Editing an antibody Fv against a head-to-tail connector protein

Target, the head-to-tail connector protein: MPEGIIAEVDEGFATIDFVDRSLRGPGLAKLIEIGGGESIDTLTRSGPRRQYRVPEGNAREAGLLDDPADAAPAPEPVVLPEGEPNEDWKFDQLKAYAADHDVDTDGMRSKAEVLAAIQGAGDPS

Starting Fv: VH: QITLKESGPTLVKPTQTLTLTCTVSGFSLTDNFINWIRQPPGKALEWLGVIFFSGNTRYNAAFMSRLTITKDNSKNQVVLTMNNMDPVDTATYYCARGDEDGGFLSFAYWGQGTLVTVSS VL: DIQMTQSPSSLSASVGDRVTITCKASQDIQDFLAWYQQKPGKAPKLLIYDADERHTGVPDRFSGSGYGTDFTFTISSLQPEDIATYFCQQSRYFPPTFGQGTKLEIK

Folding the sequences together gives this model.
């Protein structure tokens, strides 16, 4: 992660958090130059600061993402809820459960898809 | 201290080319961008265009056939050139920039403005 | 271009009054909205950005709210030095566009 910026890439979009507020103005100016204000979704009330959701390529061109070769170490293990997987679980919890149970969920983009895959694998008909 | 100041002629004849210079201090043009905005007497502000960090420009489509914005980073100057002036272009012309921790294209710093009158 | 429509176009109020000005955008601009104060012969002064954020040094009697297309600017207790024209500006779409302004006078 560039210093002072937290960026999370998911489903072809980057969510940008300017932890160092002095980087916000210059960062947004680059994003506007690349894709205009219409390419930027402002996420208010999602945390202590406004976050900005933009296409991943725009964020990369603006220098707001790390080089893929400098990727952070593996994230901490996801803590699974008690009981069986269900629709109240978060997306990453369902994917972690699927991985633990050898269910392939690569390319799935919704909780419903992942949950269906888990339930199908556990019922070998 | 961040300052911007517009300079250039205050009277221009119809069909002539207007050239205005925005001289900045207290910040670098390599780290900021400059907008040109005008205000006809008694009317709303009109955004004319911007020159970005990179030197790339974007213009208001209503004026883009007549506008050029350039900059010289070493001289701390941004230059507006507007061709084929008409009396309806009579306005106060401003250069402005956004705040580093404010909203983008929210103009926190303005020059004092210069009134340009276009008349025979 | 995005049209910004302010209401009212002019307003008279007394010192200490609560003043409210509205701004409507012709399309969804999320929170990409600023409010400015302009006194005669002077450059505009940024008061509010991102619809509800006060710019540094702006007194807390000035506030903004809204999201999408409908925005409100409020002066909670009008002071004599607040005589000015106030206007909104959207920045989501190029070109950035400005409201026509609201002229505020003291009774």
């Amino acid at each position: 992660m560039p210093e002072g910026i937290i960026a999370e890439v998911d489903e072809g979009f980057a969510t940008i958090d300017f932890v160092d507020r002095s980087l916000r103005g210059p960062g947004l100016a680059k994003l506007i130059e690349i894709g205009g204000g219409e390419s930027i979704d402002t996420l208010t009330r999602s945390g202590p600061r406004r976050q900005y959701r933009v296409p991943e390529g725009n964020a990369r061109e603006a220098g707001l993402l790390d080089d893929p070769a400098d990727a952070a170490p593996a994230p901490e293990p996801v803590v699974l809820p008690e009981g069986e997987p269900n629709e109240d679980w978060k997306f990453d919890q369902l994917k972690a459960y699927a991985a633990d149970h050898d269910v392939d969920t690569d390319g799935m983009r919704s909780k419903a898809e992942v949950l269906a895959a888990i339930q199908g694998a556990g019922d070998p008909s | 201290q961040i300052t911007l100041k517009e300079s250039g002629p205050t009277l221009v004849k119809p069909t002539q080319t207007l050239t205005l210079t925005c001289t900045v201090s207290g910040f670098s043009l390599t780290d900021n961008f400059i907008n040109w905005i005008r205000q006809p007497p008694g009317k709303a502000l009109e955004w004319l265009g911007v020159i970005f960090f990179s030197g790339n420009t974007r213009y208001n489509a209503a004026f883009m056939s007549r506008l050029t914005i350039t900059k010289d980073n070493s001289k701390n100057q941004v230059v507006l050139t507007m061709n084929n002036m008409d009396p309806v272009d009579t306005a106060t012309y401003y250069c402005a920039r956004g705040d580093e921790d404010g909203g983008f294209l929210s103009f926190a710093y303005w020059g004092q403005g210069t009134l340009v009158t276009v008349s025979s | 271009d995005i049209q910004m429509t302010q209401s009212p176009s002019s307003l008279s109020a007394s010192v200490g009054d609560r003043v409210t000005i509205t701004c409507k955008a012709s399309q969804d601009i999320q929170d990409f909205l600023a409010w400015y104060q302009q006194k005669p012969g002077k450059a505009p002064k940024l008061l509010i950005y991102d619809a509800d954020e006060r710019h540094t040094g702006v007194p807390d009697r000035f506030s903004g709210s809204g999201y999408g297309t409908d925005f409100t600017f409020t002066i909670s207790s009008l002071q004599p030095e607040d005589i000015a024209t106030y206007f909104c500006q959207q920045s989501r779409y190029f070109p950035p566009t400005f409201g026509q302004g609201t002229k505020l006078e003291i009774k």

The heavy chain starts against a helical stretch of the target that includes A29, I32 and E33. The light chain meets target G36 to T42 and sets acidic residues against R24 and R50. Binder residues are marked heavy or light and numbered sequentially along each chain; unmarked residues belong to the target. All structures and outcomes here are computed predictions about the interface, not measurements. Each round edits the baseline, the best design so far.

1. The edits are heavy D to W at position 101 and light Y to H at position 93. The aspartate forms a salt bridge with R21, and the tyrosine rests against E38. The pair is predicted to be harmless but no gain, so the baseline stands. Heavy W101 lies against R21 and S22 with a backbone hydrogen bond to R21, and light H93 hydrogen-bonds to E38, perhaps offsetting the lost salt bridge.

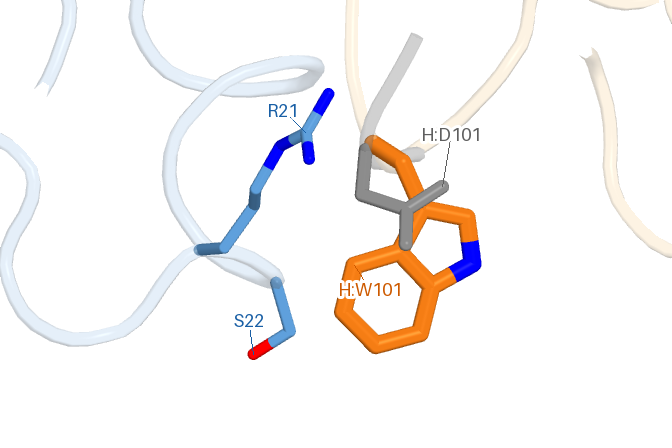
Heavy D to W at position 101 beside R21 and S22, with the old side chain gray, the new one orange and target residues blue. The close-ups each come from a single predicted structure, whose polar contacts are dashed; only those that persist from model to model count as bonds in the text.

2. Light F to W at position 32 comes with light R to K at position 92. The phenylalanine touches I40; the arginine pairs with D41 and bonds backbone to backbone with G37 and E38. This design is predicted to bind more tightly and becomes the baseline. Light W32 spans I32, G37 and I40 and hydrogen-bonds to T42, while light K92 gives up D41 and bonds to the backbone of G37, E38 and I40. Either the broader ring or the lysine's fit could be responsible.

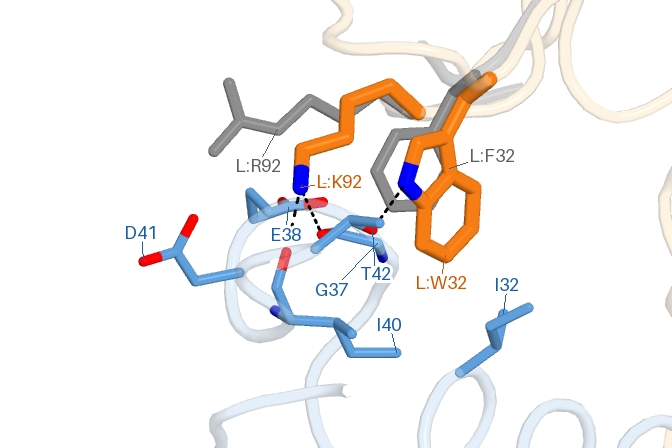
Light F to W at position 32 and R to K at position 92, with I32, G37, E38 and I40 to T42.

3. Next are light K to E at position 92, which holds the backbone from G37 to I40, and light Y to W at position 93, which touches E38. The result is a far poorer predicted binder and is dropped. Light W93 still meets E38, but light E92 keeps only its main-chain bond there. A carboxylate cannot donate hydrogen bonds to backbone carbonyls, and nearby E38 and D41 probably repel it.

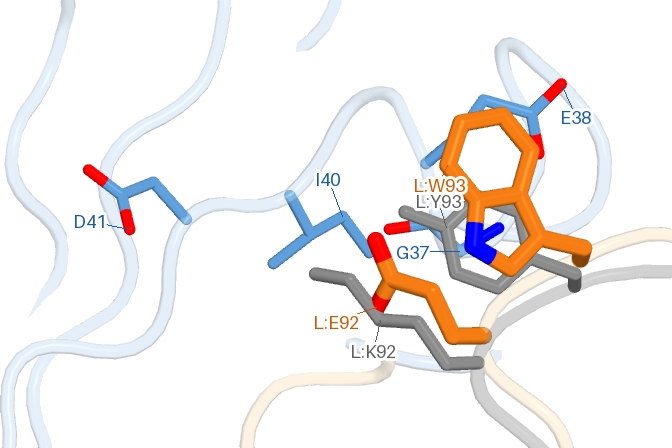
Light K to E at position 92 and Y to W at position 93, near G37, E38, I40 and D41.

4. The heavy chain takes F to R at position 52 and F to Y at position 104. In the baseline, the first ring touches E33 and the second covers G25, P26 and A29. Predicted binding is much weaker, and neither edit stays. Heavy R52 meets E33 without a salt bridge, heavy Y104 loses P26, and heavy D101 loses its salt bridge to R21. Added polarity may suit this helix face poorly.

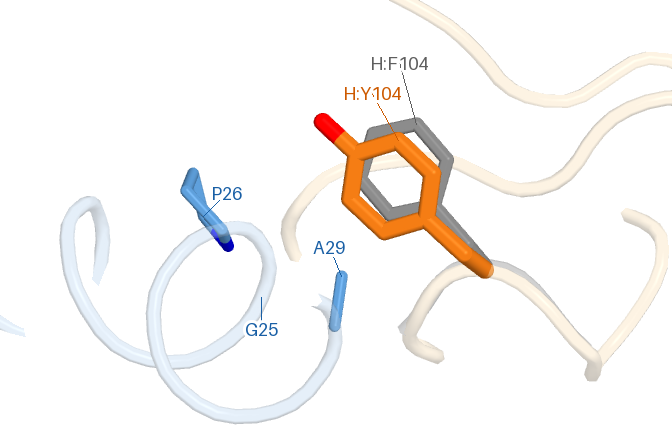
Heavy F to Y at position 104 by G25, P26 and A29, with the old binder laid onto the new pose.

5. Heavy N to K at position 56 joins light Y to R at position 93. The asparagine now only grazes E33, while the tyrosine leans on E38. The prediction is essentially unchanged, and the baseline holds. Heavy K56 and light R93 hardly reach those glutamates, which may be why the added positive charges bring nothing.

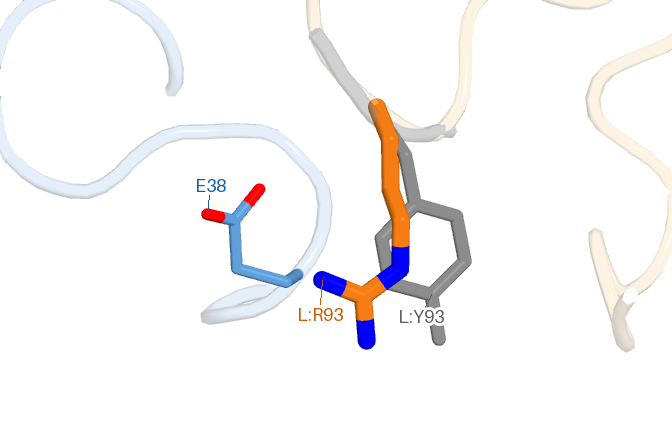
Light Y to R at position 93, next to E38.

6. This round makes heavy F to L at position 52, against E33, and heavy G to N at position 103, in faint contact with R24 and G25. Together they are predicted to be helpful, and both carry forward. Heavy L52 keeps E33, and heavy N103 just brushes I32. Heavy F33 gains I32, and heavy F53 gains packing and a backbone hydrogen bond with E33, although heavy D101 loses its R21 salt bridge and R24 bond. The benefit may come from neighbors settling against the helix.

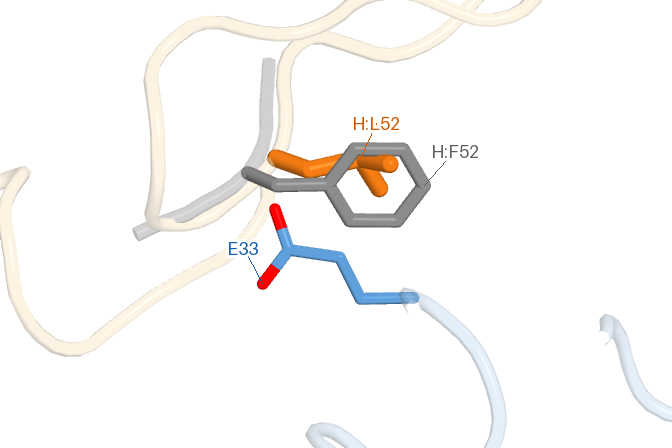
Heavy F to L at position 52, next to E33.

7. Heavy R to L at position 58 is paired with light Y to R at position 93. The old arginine skims I32, G35 and G36; the tyrosine contacts E38. The variant is predicted to bind more weakly and is set aside. Heavy L58 makes no lasting contact, and light R93 scarcely meets E38. The light edit is tolerated in round 5, so suspicion falls on the heavy one, though its contacts explain little.

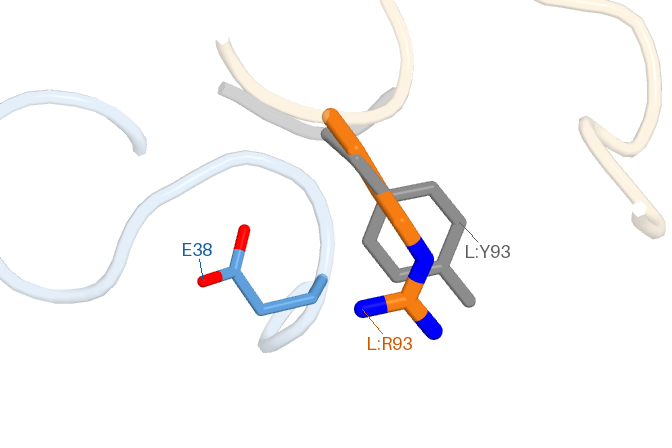
Light Y to R at position 93, shown with E38.

8. The edits are heavy F to Q at position 33, which covers A29 and I32, and light Y to D at position 93, beside E38. They are predicted to be harmful and are not kept. Heavy Q33 only grazes A29, heavy F53 loses A29 and E33, and light D93 puts a negative charge near E38. Lost nonpolar packing and repulsion may both contribute.

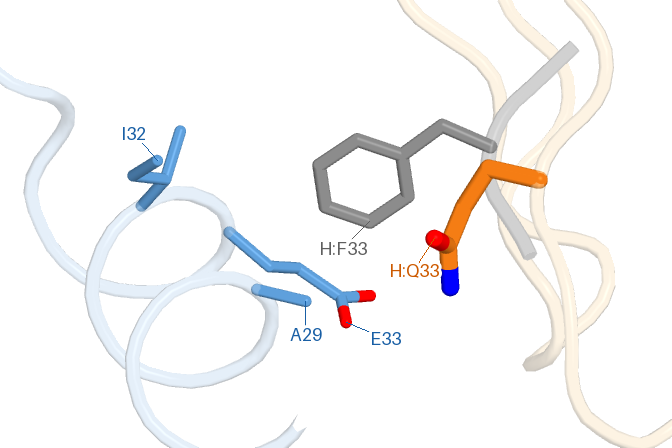
Heavy F to Q at position 33, with A29, I32 and E33.

9. Heavy F to V at position 33 accompanies heavy S to K at position 54. The ring sits on A29 and I32, and the serine hydrogen-bonds to E33. This makes a much poorer predicted binder, leaving the baseline in place. Neither new residue holds the target steadily, and heavy F53 loses K30 and E33. Valine is probably too short, and lysine may be too long for the serine's place.

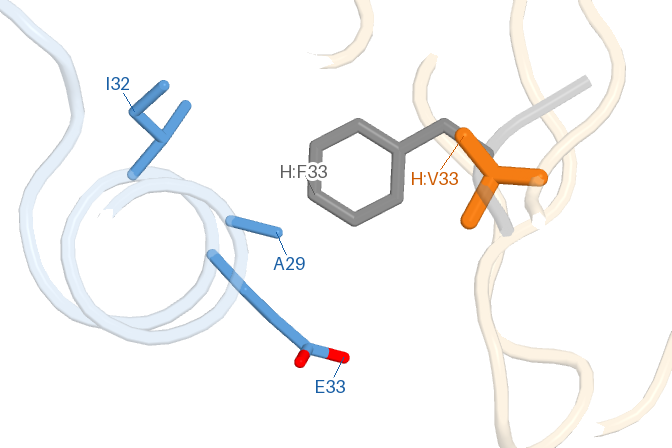
Heavy F to V at position 33, with A29, I32 and E33.

10. Heavy N to G at position 103 comes with light K to Y at position 92. The asparagine brushes I32; the lysine bonds to the backbone of G37, E38 and I40. The design is predicted to bind far more weakly and is discarded. Light Y92 keeps the E38 and I40 bonds but not the one to G37. Heavy G103 has no stable contact, and heavy F53 loses E33, so both chains may share the cost.

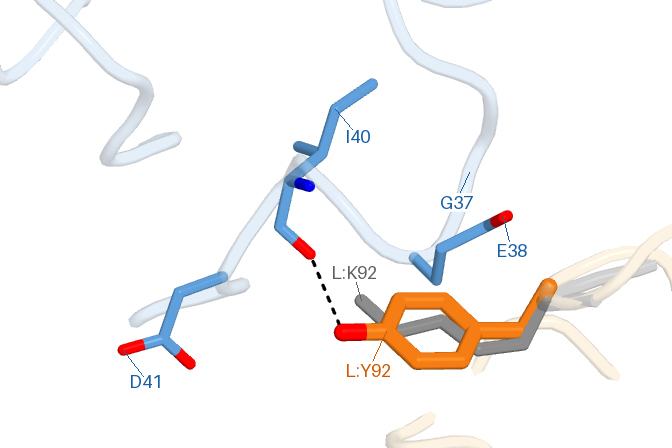
Light K to Y at position 92, among G37, E38, I40 and D41.

11. Here the edits are heavy D to G at position 101, which has a backbone bond to R21, and light K to R at position 92, along G37, E38 and I40. Predicted binding weakens, so neither is retained. Heavy G101 makes backbone bonds to R21 and R24, and light R92 keeps the lysine's partners. These contacts do not explain the drop, but heavy F53 leaving E33 and light Q30 losing its packing against T42 might.

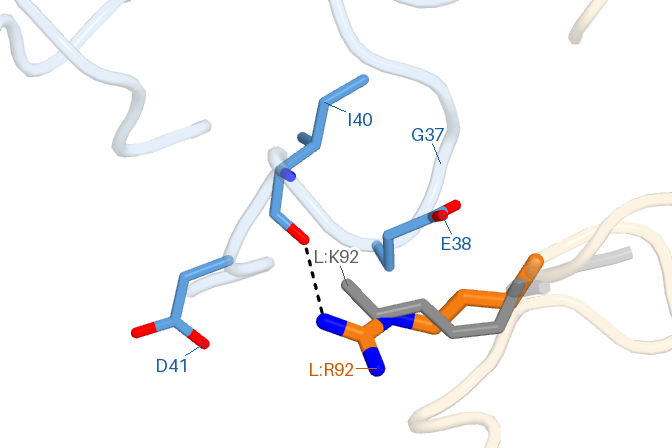
Light K to R at position 92, among G37, E38, I40 and D41.

12. The heavy chain receives D to E at position 101, backbone-bonded to R21, and N to F at position 103, at the edge of I32. The pair is predicted to be very harmful and is rejected. Heavy E101 keeps its bond and heavy F103 covers L28 and I32, but heavy F33 loses I32 and heavy F53 loses E33. The new ring may displace its neighbors from the helix.

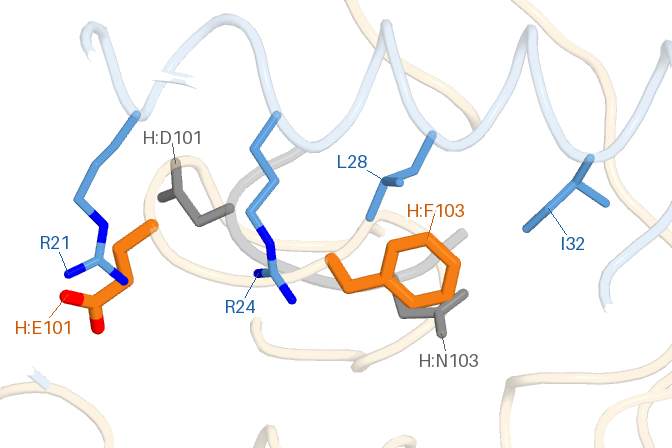
Heavy D to E at position 101 and N to F at position 103, with R21, R24, L28 and I32.

13. Heavy F to M at position 104 joins light W to T at position 32. The phenylalanine covers G25, P26 and A29; the tryptophan spans I32, G37 and I40 and bonds to T42. A poorer predicted binder results, and the baseline stays. Heavy M104 reaches only A29, light T32 has no steady partner, and light D50 loses its salt bridge to R24. Reduced packing at either position could matter.

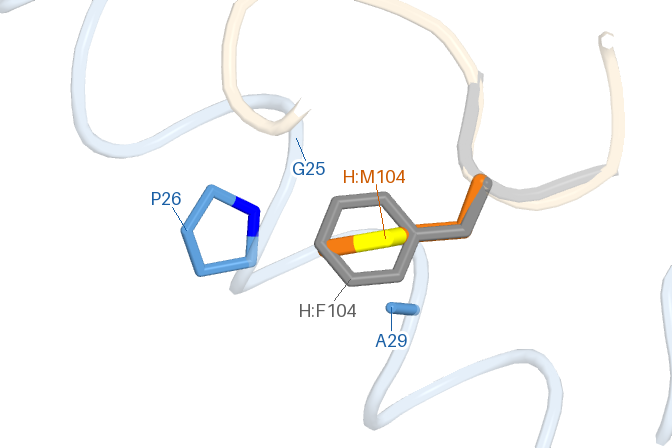
Heavy F to M at position 104, by G25, P26 and A29.

14. The light chain takes Q to N at position 30 and W to V at position 32. The glutamine bonds to D41 and the T42 backbone; the tryptophan contacts I32, G37, I40 and T42. This design is predicted to bind more tightly and becomes the baseline. Light N30 keeps the glutamine's bonds, light V32 merely grazes T42, and light D31 gains packing there, while light D50 loses its R24 salt bridge. The contacts do not readily explain the gain, though smaller side chains may let the loop sit closer. The tryptophan appears dispensable, which points toward the heavy edit in round 13.

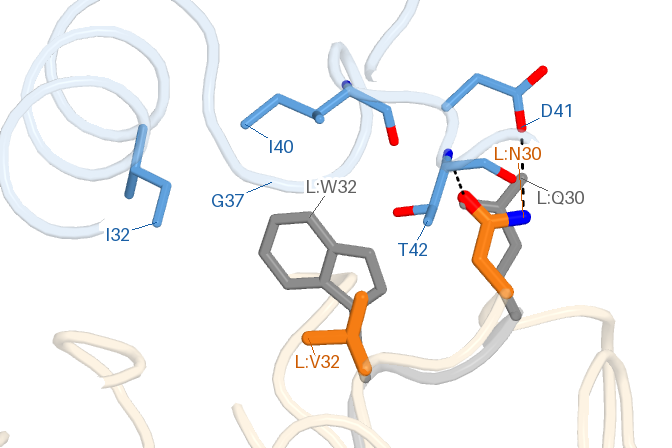
Light Q to N at position 30 and W to V at position 32, with I32, G37 and I40 to T42.

15. Light E to D at position 53 accompanies light K to M at position 92. The glutamate forms salt bridges with R21, R24 and R50, and the lysine bonds to the backbone of E38 and I40. The edits are predicted to be strongly harmful and are dropped. The complex cannot be modelled reliably, so the new contacts are unknown. Aspartate's shorter reach and the missing lysine amine are both possible causes.

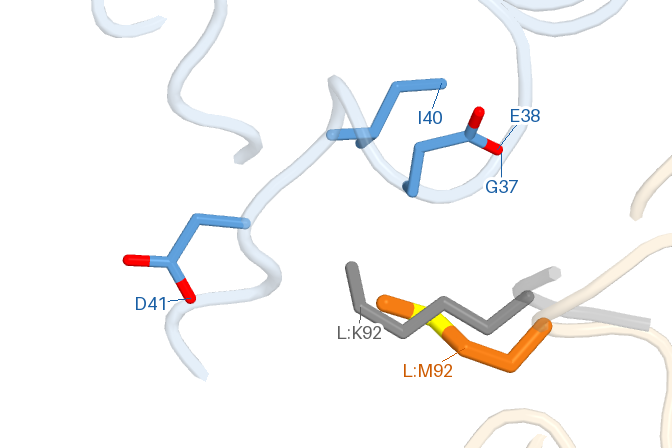
Light K to M at position 92, with G37, E38, I40 and D41.

16. Heavy D to E at position 101 is paired with heavy F to G at position 104. The aspartate has a backbone bond to R21, and the ring lies over G25, P26 and A29. The variant is predicted to bind more weakly and is not kept. Heavy E101 gains an R21 salt bridge and heavy N103 settles on L28 and I32, but heavy G104 holds nothing steadily. Losing the ring probably outweighs those gains.

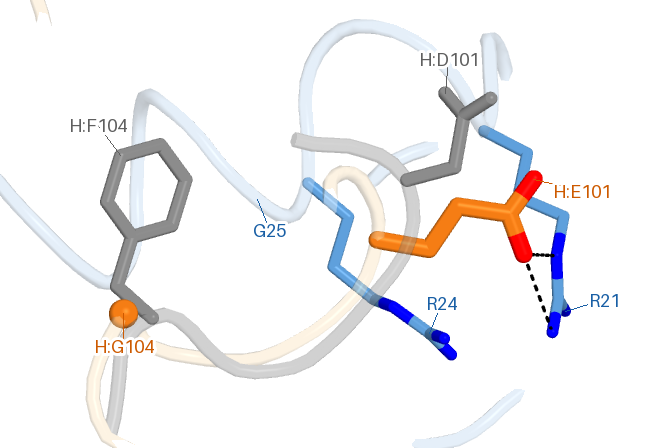
Heavy D to E at position 101 and F to G at position 104 near R21, R24 and G25, with the old binder laid onto the new pose.

The best design comes from round 14 and is a far better predicted binder than the start. It carries heavy L52 and N103 and light N30, V32 and K92.

Final Fv: VH: QITLKESGPTLVKPTQTLTLTCTVSGFSLTDNFINWIRQPPGKALEWLGVILFSGNTRYNAAFMSRLTITKDNSKNQVVLTMNNMDPVDTATYYCARGDEDGNFLSFAYWGQGTLVTVSS VL: DIQMTQSPSSLSASVGDRVTITCKASQDINDVLAWYQQKPGKAPKLLIYDADERHTGVPDRFSGSGYGTDFTFTISSLQPEDIATYFCQQSKYFPPTFGQGTKLEIK

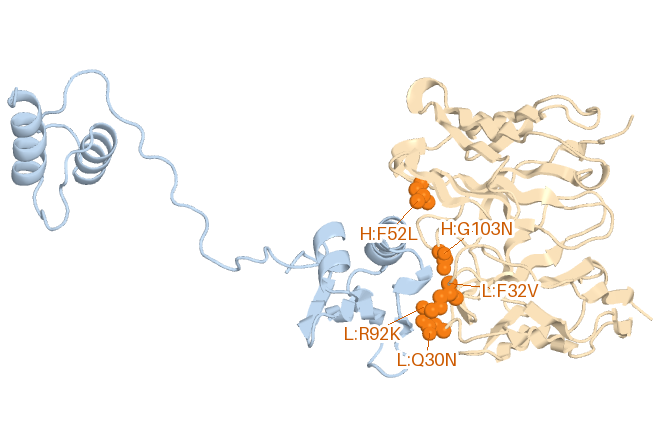
The whole final complex, with the target pale blue, the binder pale orange and side chains that differ from the start as orange spheres.

Because every edit comes in a pair, preferences at single positions are inferences. Along the target's G25 to E33 helix, the predictions favor phenylalanines at heavy 33, 53 and 104, with leucine at heavy 52, a small hydrogen-bonding serine at heavy 54 and a modest asparagine at heavy 103. Along G37 to T42, they favor lysine at light 92 to bond with the target backbone, and a short amide at light 30 together with valine at light 32. Acidic light D31, D52 and E53 meet R50 in the final model, with light E53 also reaching R21 and R24.

The predictions disfavor shrinking the rings at heavy 33 and 104 or making them polar, placing a bulky ring at heavy 103, replacing light K92, and adding negative charge near E38. They also give little reward for a new contact that comes at the expense of existing packing on the helix.